# A nanobody against an HPr domain

Our target was an HPr domain-containing protein from Eubacteriales. HPr proteins are best known as small phosphate carriers in bacterial sugar uptake.

Target sequence: MQSFKFIVKDPVGFHARPVSKLVQEALAFQSNITLKFFDTSVNLKSIFSVLALAVPTNSQIEIIVDGIDEASAIDHLKKILESL

Starting nanobody: QVQLQESGGGLEQAGDSLRLSCAASGLISSNALMGWFRQAPGKEREFVAYINLSDGSTYYTNSVKGRFTISRDNAKNTVYLQMNSLKPEDTAVYYCAREDLYRYGGRVTTKIYWGQGTQVTVSS

This is the structural model for those sequences.
């Protein structure tokens, strides 16, 4: 199990476009991937669940990855989040 | 292959009500979420509401809580959005969406389907 924290930089927050990209990239991995925002955790492989969080700009999230490919998933998801 | 058809959009005055419908046809999934997104001119598409078709649980964006209600008719494969106390800020193209969940072995994958959109315009 590995995790990392990230601050959402998009001025509109986690809206449909960056969320769709992030979820699509997460689907490539076998590991369980959880997005945590405050006390709420959702499956990062579900666009609906991530969008329902309505993560605002300048908010911290945590990505938690648990599985056989967790190391490559962490590395890739960090790059995707930084490029959004 | 799932196809989604929205209906019920139109022109309303602030304070009025409107009911959107979304009929799904084609493939049946064992697990699905259905919901509504909207896109105002010059803005990104944003989440409005969804319902879990398995257990009926519902979720709403904060700006519509208490005004909008999502519901389902599983026999017709249709989801509804009842929009009460409409505001000019609700003006947008409303897209129906369906998220199917597939389980093969220990692996879960998802697929998203989008409708063509229906215009809702609210004048002051």
């Amino acid at each position: 199990m590995q995790s990392f924290k990230f601050i959402v930089k998009d001025p509109v927050g986690f809206h449909a476009r960056p969320v769709s990209k992030l979820v699509q990239e997460a689907l490539a991995f076998q590991s369980n991937i959880t997005l945590k925002f405050f006390d709420t955790s959702v499956n990062l492989k579900s666009i609906f669940s991530v969008l329902a969080l309505a993560v605002p700009t300048n908010s911290q999230i945590e990505i938690i990855v648990d599985g056989i490919d967790e190391a490559s998933a962490i590395d890739h998801l960090k790059k995707i989040l930084e490029s959004l | 292959q799932v196809q989604l058809q929205e209906s019920g959009g139109g022109l309303e005055q602030a304070g009025d009500s409107l009911r959107l419908s979304c009929a799904a046809s084609g493939l049946i999934s064992s697990n699905a979420l259905m919901g509504w997104f909207r896109q105002a001119p010059g803005k990104e598409r944003e989440f409005v509401a969804y319902i879990n078709l398995s257990d009926g649980s519902t979720y709403y964006t904060n700006s519509v809580k208490g005004r909008f209600t999502i519901s389902r008719d599983n026999a017709k494969n249709t989801v509804y959005l009842q929009m009460n106390s409409l505001k000019p800020e609700d003006t947008a193209v409303y897209y129906c969406a369906r998220e199917d969940l597939y389980r093969y072995g220990g692996r879960v994958t998802t697929k998203i389907y989008w409708g063509q959109g229906t215009q809702v315009t609210v004048s002051s």

The site centered on the target's helical Ile47, Phe48, Leu51 and Ala52, preceded by Lys45 and Ser46 in a loop, with His15 and Arg17 nearby. The nanobody met it with both framework and CDR residues. Numbering is sequential along each chain, not an antibody scheme, and all mutations were in the binder.

Every structure and binding effect here was computed and would need confirming by experiment.

## CDR3 and the start of the target helix

We began with glutamate 99 to asparagine and threonine 109 to valine. Glu99 lay against the target's Ser46 and Phe48, hydrogen bonding to Ser46 and the Ile47 backbone; Thr109 grazed Leu27. Looking at this pair, the predicted binding verdict was strongly unfavorable. No reliable pose emerged. A carboxylate suits the exposed backbone NH groups at the start of a helix, so the shorter, neutral asparagine was a plausible culprit.

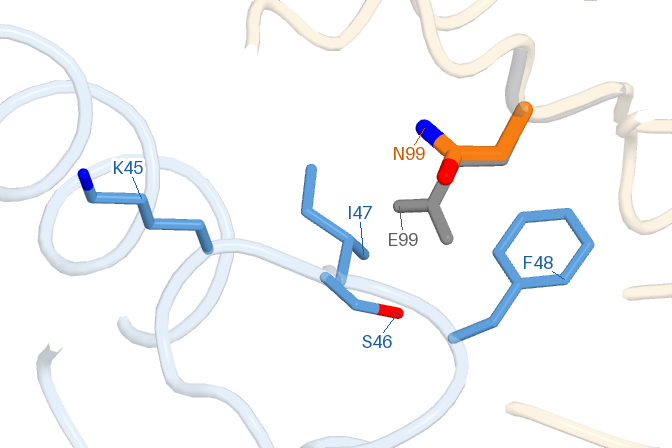
Glutamate 99 to asparagine, overlaid on the earlier pose, with the old side chain gray, the new one orange and the target's Lys45, Ser46, Ile47 and Phe48 blue. Only one of the repeated predictions is pictured each time, with dashes for its possible hydrogen bonds; the text counts only contacts that most of the models share.

Next came asparagine 52 to arginine, threonine 109 to serine and isoleucine 112 to leucine. Asn52 had no stable contact, Thr109 grazed the target's Leu27, and Ile112 rested on its Ile47. Predicted affinity for this variant went up sharply, and all three mutations were carried forward. Arg52 still had no partner, Ser109 brushed Leu27 and Lys45, and Leu112 stayed on Ile47. The binder's Phe47 traded the target's Ala52 for Phe48, and its Thr110 settled against Lys45. The fit may have become snugger, but no single mutation could be credited.

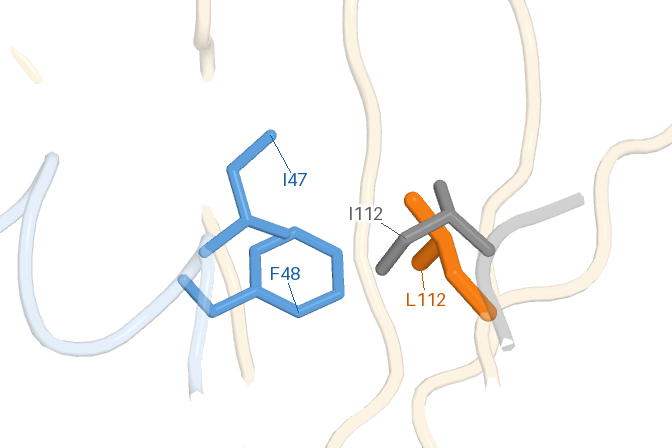
Isoleucine 112 to leucine beside the target's Ile47 and Phe48.

On that design we tried leucine 33 to threonine and valine 108 to threonine. Leu33 touched the target's Phe48, while Val108 made backbone hydrogen bonds to Asn32 and Lys45. Introduced into the binder, the pair gave an improved predicted affinity, making this the best design so far. Thr33 kept Phe48, and Thr108 kept only the Lys45 bond. The binder's Phe37 gained the target's Ala16, while its Ala97 left Phe48. Threonine may have suited position 108 by keeping valine's branched shape with more polarity.

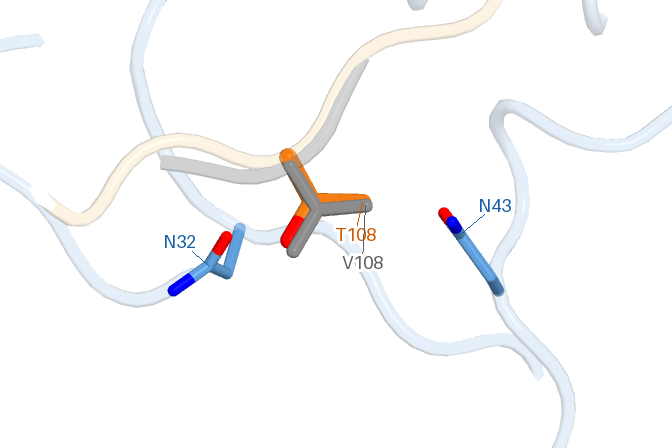
Valine 108 to threonine near the target's Asn32 and Asn43.

## Around the target's Phe48 and Ala52

The following step combined tyrosine 50 to leucine with arginine 107 to histidine. Tyr50 covered the target's Phe48 and Ala52, and Arg107 leaned on Gln30. With these mutations, the binder's modelled hold was essentially unchanged, and we kept neither. Leu50 reached only Phe48, while His107 hydrogen bonded to the Gln30 backbone. The loss and gain may have cancelled, or both may have been minor.

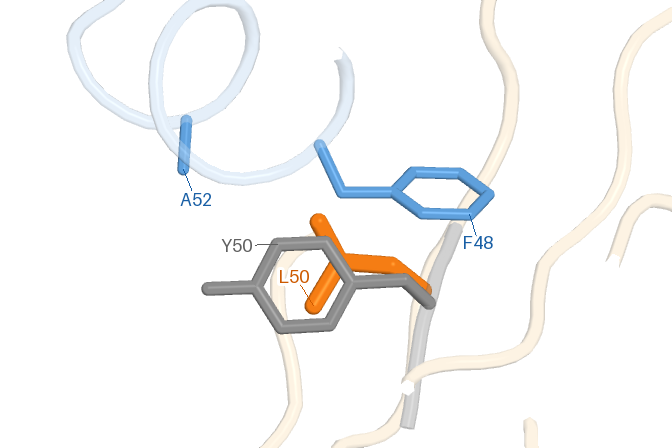
Tyrosine 50 to leucine with the target's Phe48 and Ala52.

Then came glycine 35 to alanine and leucine 112 to lysine. Gly35 skimmed the target's Phe48, and Leu112 sat on Ile47. The pair appeared highly detrimental to predicted binding. Ala35 pressed on Phe48, Lys112 nearly lost Ile47, and the binder shifted, breaking its Glu44 salt bridge to the target's Arg17. A charged side chain probably made a poor partner for isoleucine, though the added methyl may also have crowded Phe48.

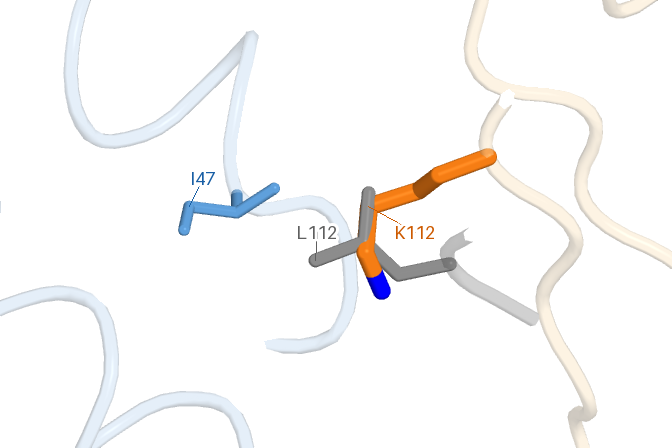
Leucine 112 to lysine beside the target's Ile47.

We turned to methionine 34 to leucine and tyrosine 50 to isoleucine. Met34 had slight contact with the target's Phe48; Tyr50 spanned Phe48 and Ala52. Here the computed verdict was strongly unfavorable. Leu34 lost contact and Ile50 kept both partners, but the pose moved and the binder's Thr110 lost its hydrogen bond to the target's Lys45 backbone. Since leucine had been tolerated at 50, isoleucine's branching or a disturbed nanobody core at 34 seemed likelier than loss of the ring.

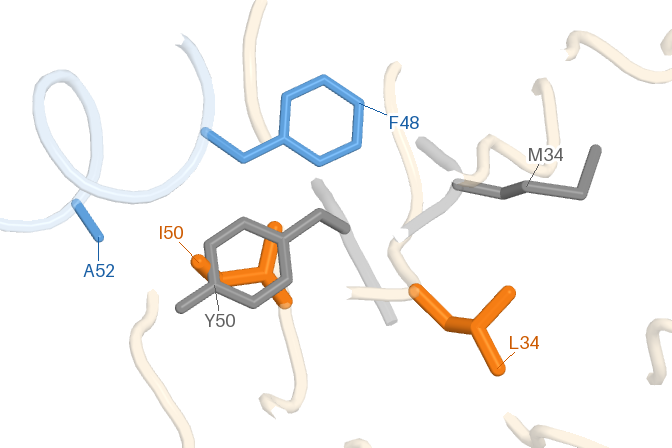
Tyrosine 50 to isoleucine and methionine 34 to leucine with the target's Phe48 and Ala52.

Another step joined threonine 33 to tyrosine, glutamate 99 to arginine and threonine 110 to asparagine. Thr33 touched the target's Phe48, Glu99 bonded to Ser46 and the Ile47 backbone, and Thr110 bonded to the Lys45 backbone. Predicted affinity fell steeply, and the complex could not be modelled with confidence. Arginine could not accept hydrogen bonds as glutamate had, though the other mutations may have contributed.

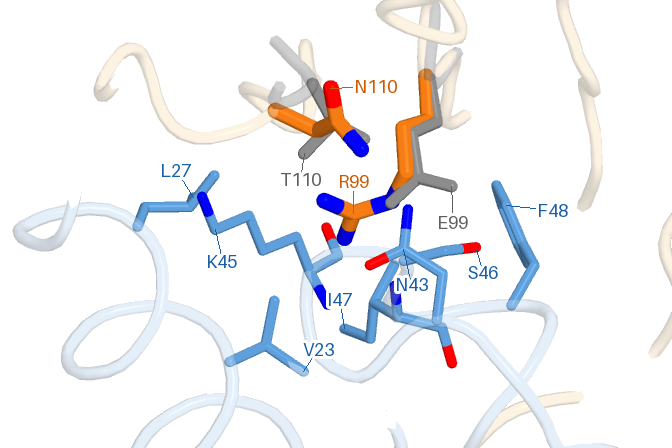
Glutamate 99 to arginine and threonine 110 to asparagine, overlaid on the earlier pose near the target's Leu27, Asn43 and Lys45 through Phe48.

We then tried tyrosine 50 to phenylalanine, serine 109 to aspartate and leucine 112 to phenylalanine. The old residues met the target's Phe48 and Ala52, Leu27 and Lys45, and Ile47, respectively. Introduced together, the mutations left predicted affinity about the same and were not adopted. Phe50 kept both partners, Asp109 brushed only Leu27, and Phe112 reached Ile47 and Phe48. Apparently the hydroxyl at 50 was dispensable, and 112 had room for a larger hydrophobic group.

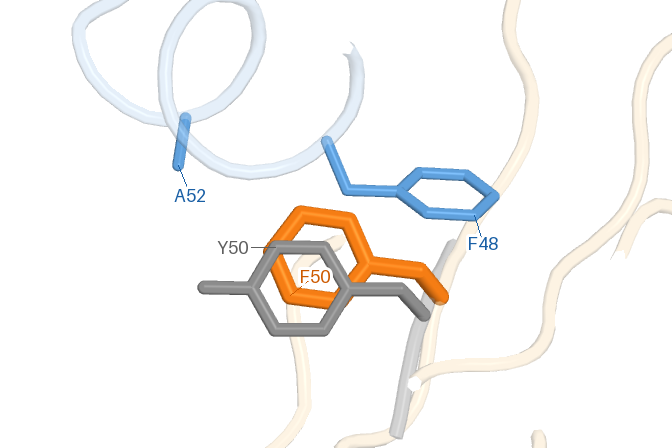
Tyrosine 50 to phenylalanine with the target's Phe48 and Ala52.

## The CDR3 and CDR2 edges

Next were leucine 101 to phenylalanine and threonine 108 to asparagine. Leu101 grazed the target's Asn43, and Thr108 made its backbone bond to Lys45. With this pair, the modelled hold loosened greatly. Phe101 met Ser46, while Asn108 lost the bond and only brushed Asn32 and Lys45. Valine and threonine both favor an extended backbone, which asparagine may have failed to maintain.

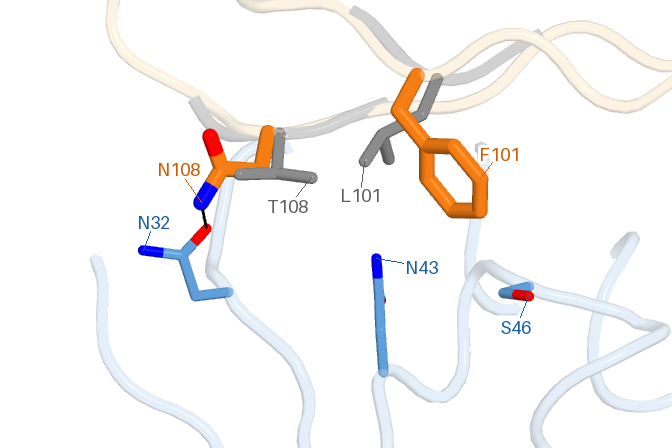
Threonine 108 to asparagine and leucine 101 to phenylalanine with the target's Asn32, Asn43 and Ser46.

We followed with tyrosine 59 to tryptophan, threonine 108 to arginine and leucine 112 to lysine. Tyr59 lay on the target's Ala52 and hydrogen bonded to its backbone, Thr108 bonded to Lys45, and Leu112 covered Ile47. The combination appeared very damaging to predicted binding and yielded no dependable pose. Lysine at 112 was again suspect, as was losing the branched residue at 108.

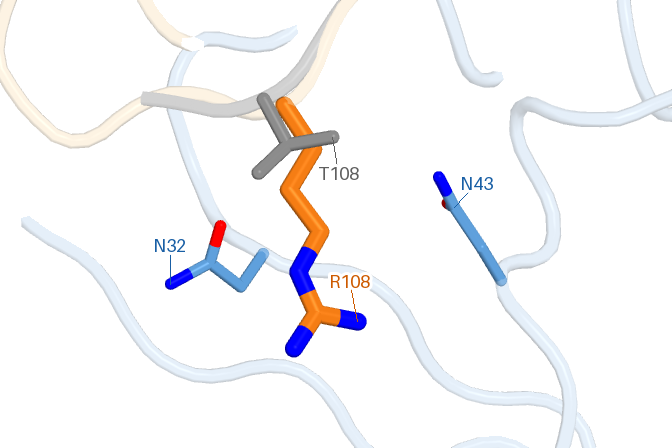
Threonine 108 to arginine near the target's Asn32 and Asn43.

Tyrosine 59 to tryptophan returned, now with threonine 33 to methionine. The old residues touched the target's Ala52 and Phe48, respectively. Looking at this pair, the predicted verdict was neutral, so the best design so far stood. Met33 kept Phe48, and Trp59 preserved both the Ala52 contact and the hydrogen bond, as an aromatic donor could. That pointed to positions 108 and 112 for the previous loss.

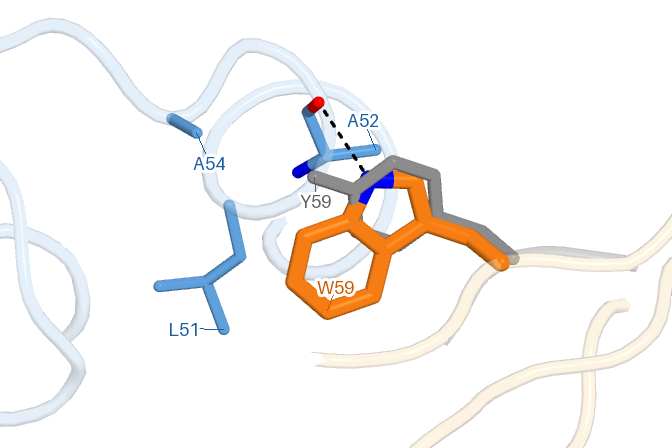
Tyrosine 59 to tryptophan with the target's Leu51, Ala52 and Ala54.

Then came threonine 33 to serine, tyrosine 59 to arginine and leucine 112 to aspartate, replacing partners of the target's Phe48, Ala52 and Ile47. Predicted affinity dropped sharply, with no trustworthy pose. Putting charges against this nonpolar surface was the likely cost.

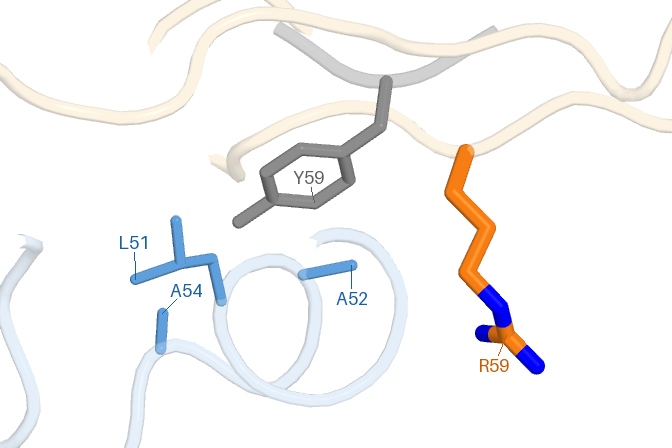
Tyrosine 59 to arginine with the target's Leu51, Ala52 and Ala54.

## CDR1 and its neighbors at Phe48

We next paired threonine 33 to tyrosine with glutamate 99 to aspartate. Both old residues touched the target's Phe48, and Glu99 also bonded to Ser46 and Ile47. Introduced into the binder, the pair severely compromised predicted affinity and left the pose unresolved. Aspartate kept the charge but may have lacked the reach; alternatively, tyrosine may have crowded Phe48.

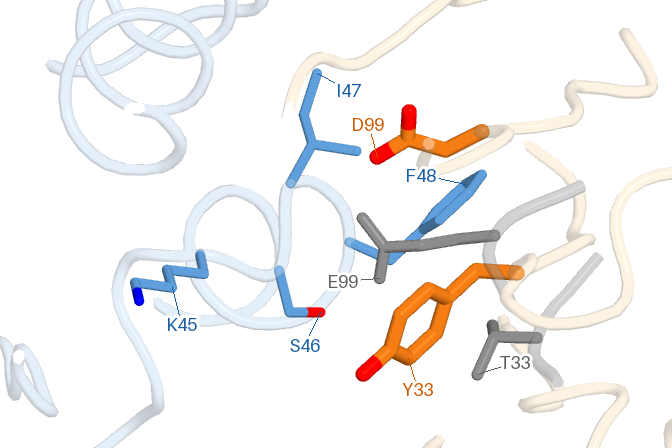
Glutamate 99 to aspartate and threonine 33 to tyrosine, overlaid on the earlier pose with the target's Lys45 through Phe48.

Threonine 33 to valine and leucine 112 to alanine then altered the contacts with the target's Phe48 and Ile47. With these, the computed hold weakened greatly, and no convincing pose was found. Alanine was probably too short to cover Ile47, though valine could not be cleared.

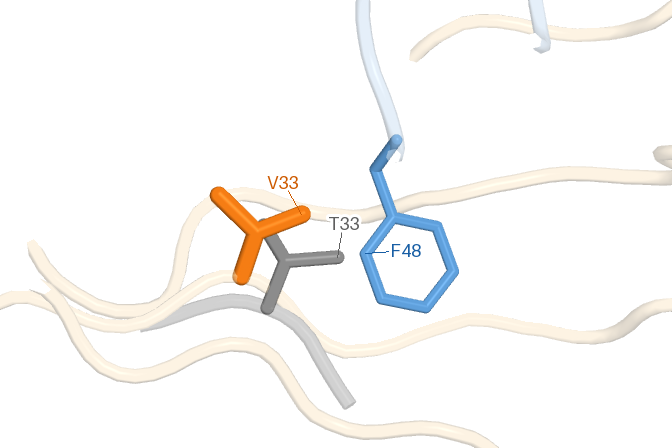
Threonine 33 to valine beside the target's Phe48.

Threonine 33 to valine was also tried with isoleucine 28 to threonine and tyrosine 104 to serine. Only Thr33 had a steady partner, the target's Phe48. This set appeared strongly detrimental to predicted binding. Val33 still touched Phe48 and the others stayed clear of the target, so contacts did not explain the loss.

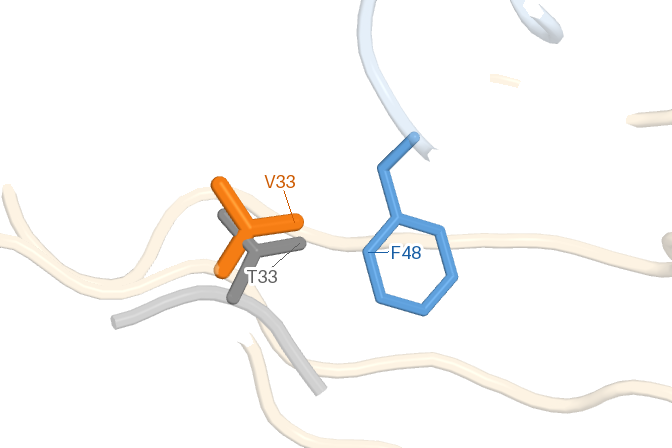
Threonine 33 to valine with the target's Phe48.

## CDR3 near the target's Leu27 and Asn32

We moved to tyrosine 59 to threonine, glycine 106 to serine and serine 109 to tyrosine. Tyr59 bonded to the target's Ala52, Gly106 skimmed Asn32, and Ser109 brushed Leu27 and Lys45. The predicted verdict was strongly unfavorable. Thr59 and Ser106 lost contact, Tyr109 met Gln24, and a shift in pose broke the binder's Glu44 salt bridge to the target's Arg17. Threonine was presumably too short for Ala52, though the CDR3 mutations may have mattered as much.

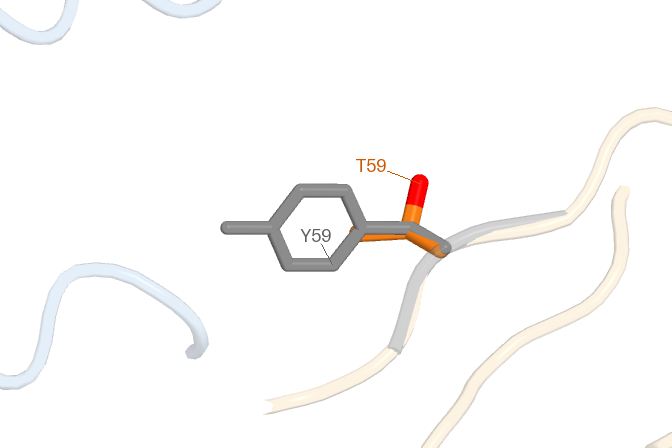
Tyrosine 59 to threonine, with the earlier binder overlaid on the new pose and no target residue close enough to draw.

Glycine 106 to serine and serine 109 to tyrosine recurred alongside leucine 112 to isoleucine. The old residues grazed the target's Asn32, grazed Leu27 and Lys45, and rested on Ile47, respectively. Predicted affinity went far down. Ile112 kept Ile47, Ser106 had no partner, and Tyr109 only brushed Gln30. With Tyr59 intact, suspicion fell on the shared CDR3 pair, although isoleucine also undid an adopted mutation.

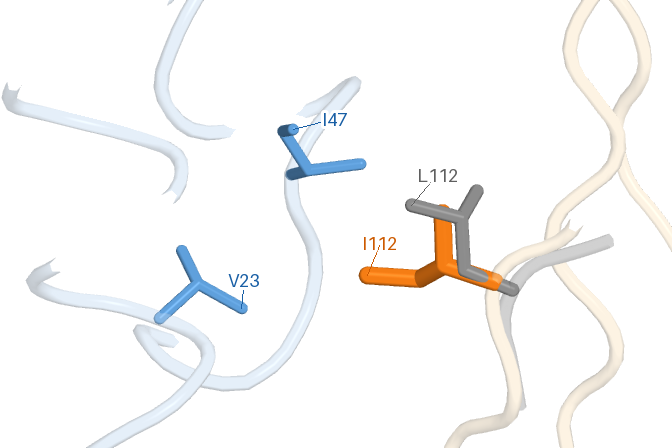
Leucine 112 to isoleucine with the target's Val23 and Ile47.

We also tried threonine 33 to serine, glycine 106 to arginine and serine 109 to valine. Thr33 met the target's Phe48, Gly106 skimmed Asn32, and Ser109 brushed Leu27 and Lys45. Introduced together, they badly compromised predicted affinity. Ser33 kept Phe48, Arg106 gained a backbone bond to Asn32, and Val109 lost contact. Despite that new bond, the loop may have needed glycine's flexibility or a small polar residue at 109.

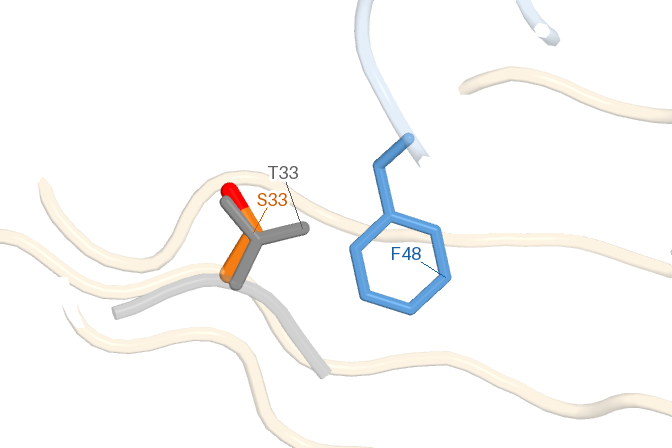
Threonine 33 to serine beside the target's Phe48.

## The whole interface

The best design overall came from the third step. It carried Thr33, Arg52, Thr108, Ser109 and Leu112, had a confidently modelled interface, and was predicted to bind far better than the start.

Final nanobody: QVQLQESGGGLEQAGDSLRLSCAASGLISSNATMGWFRQAPGKEREFVAYIRLSDGSTYYTNSVKGRFTISRDNAKNTVYLQMNSLKPEDTAVYYCAREDLYRYGGRTSTKLYWGQGTQVTVSS

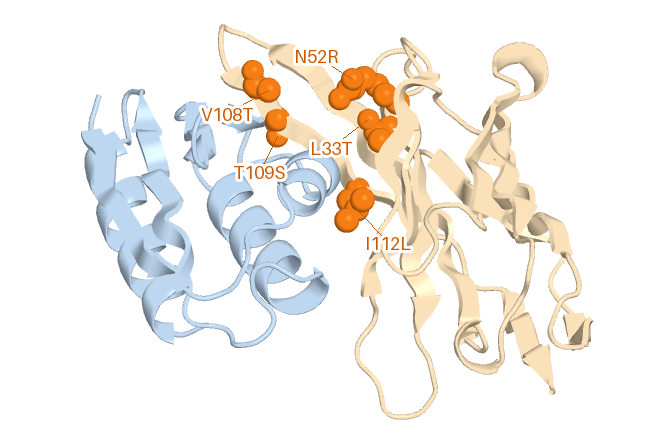
The final complex, target pale blue and binder pale orange, with side chains that differ from the start as orange spheres.

So what did this target want? The predictions favored largely hydrophobic cover for its Ile47, Phe48, Leu51 and Ala52. The binder supplied Phe37 and Phe47 from the framework, tyrosine or phenylalanine at 50, threonine or methionine at 33, and leucine or phenylalanine at 112. Around that core, they favored an aromatic hydrogen-bond donor at 59, Glu99 against the target's Ser46 and Ile47, Thr108 and Thr110 along its Lys45, and Glu44 facing its His15 and Arg17.

They disfavored variants that replaced Glu99 or Gly106, put a charge or alanine at 112, lost the ring at 59 or the branching at 108, or placed valine or tyrosine at 109. Because mutations always came in groups, each of these preferences remains an inference.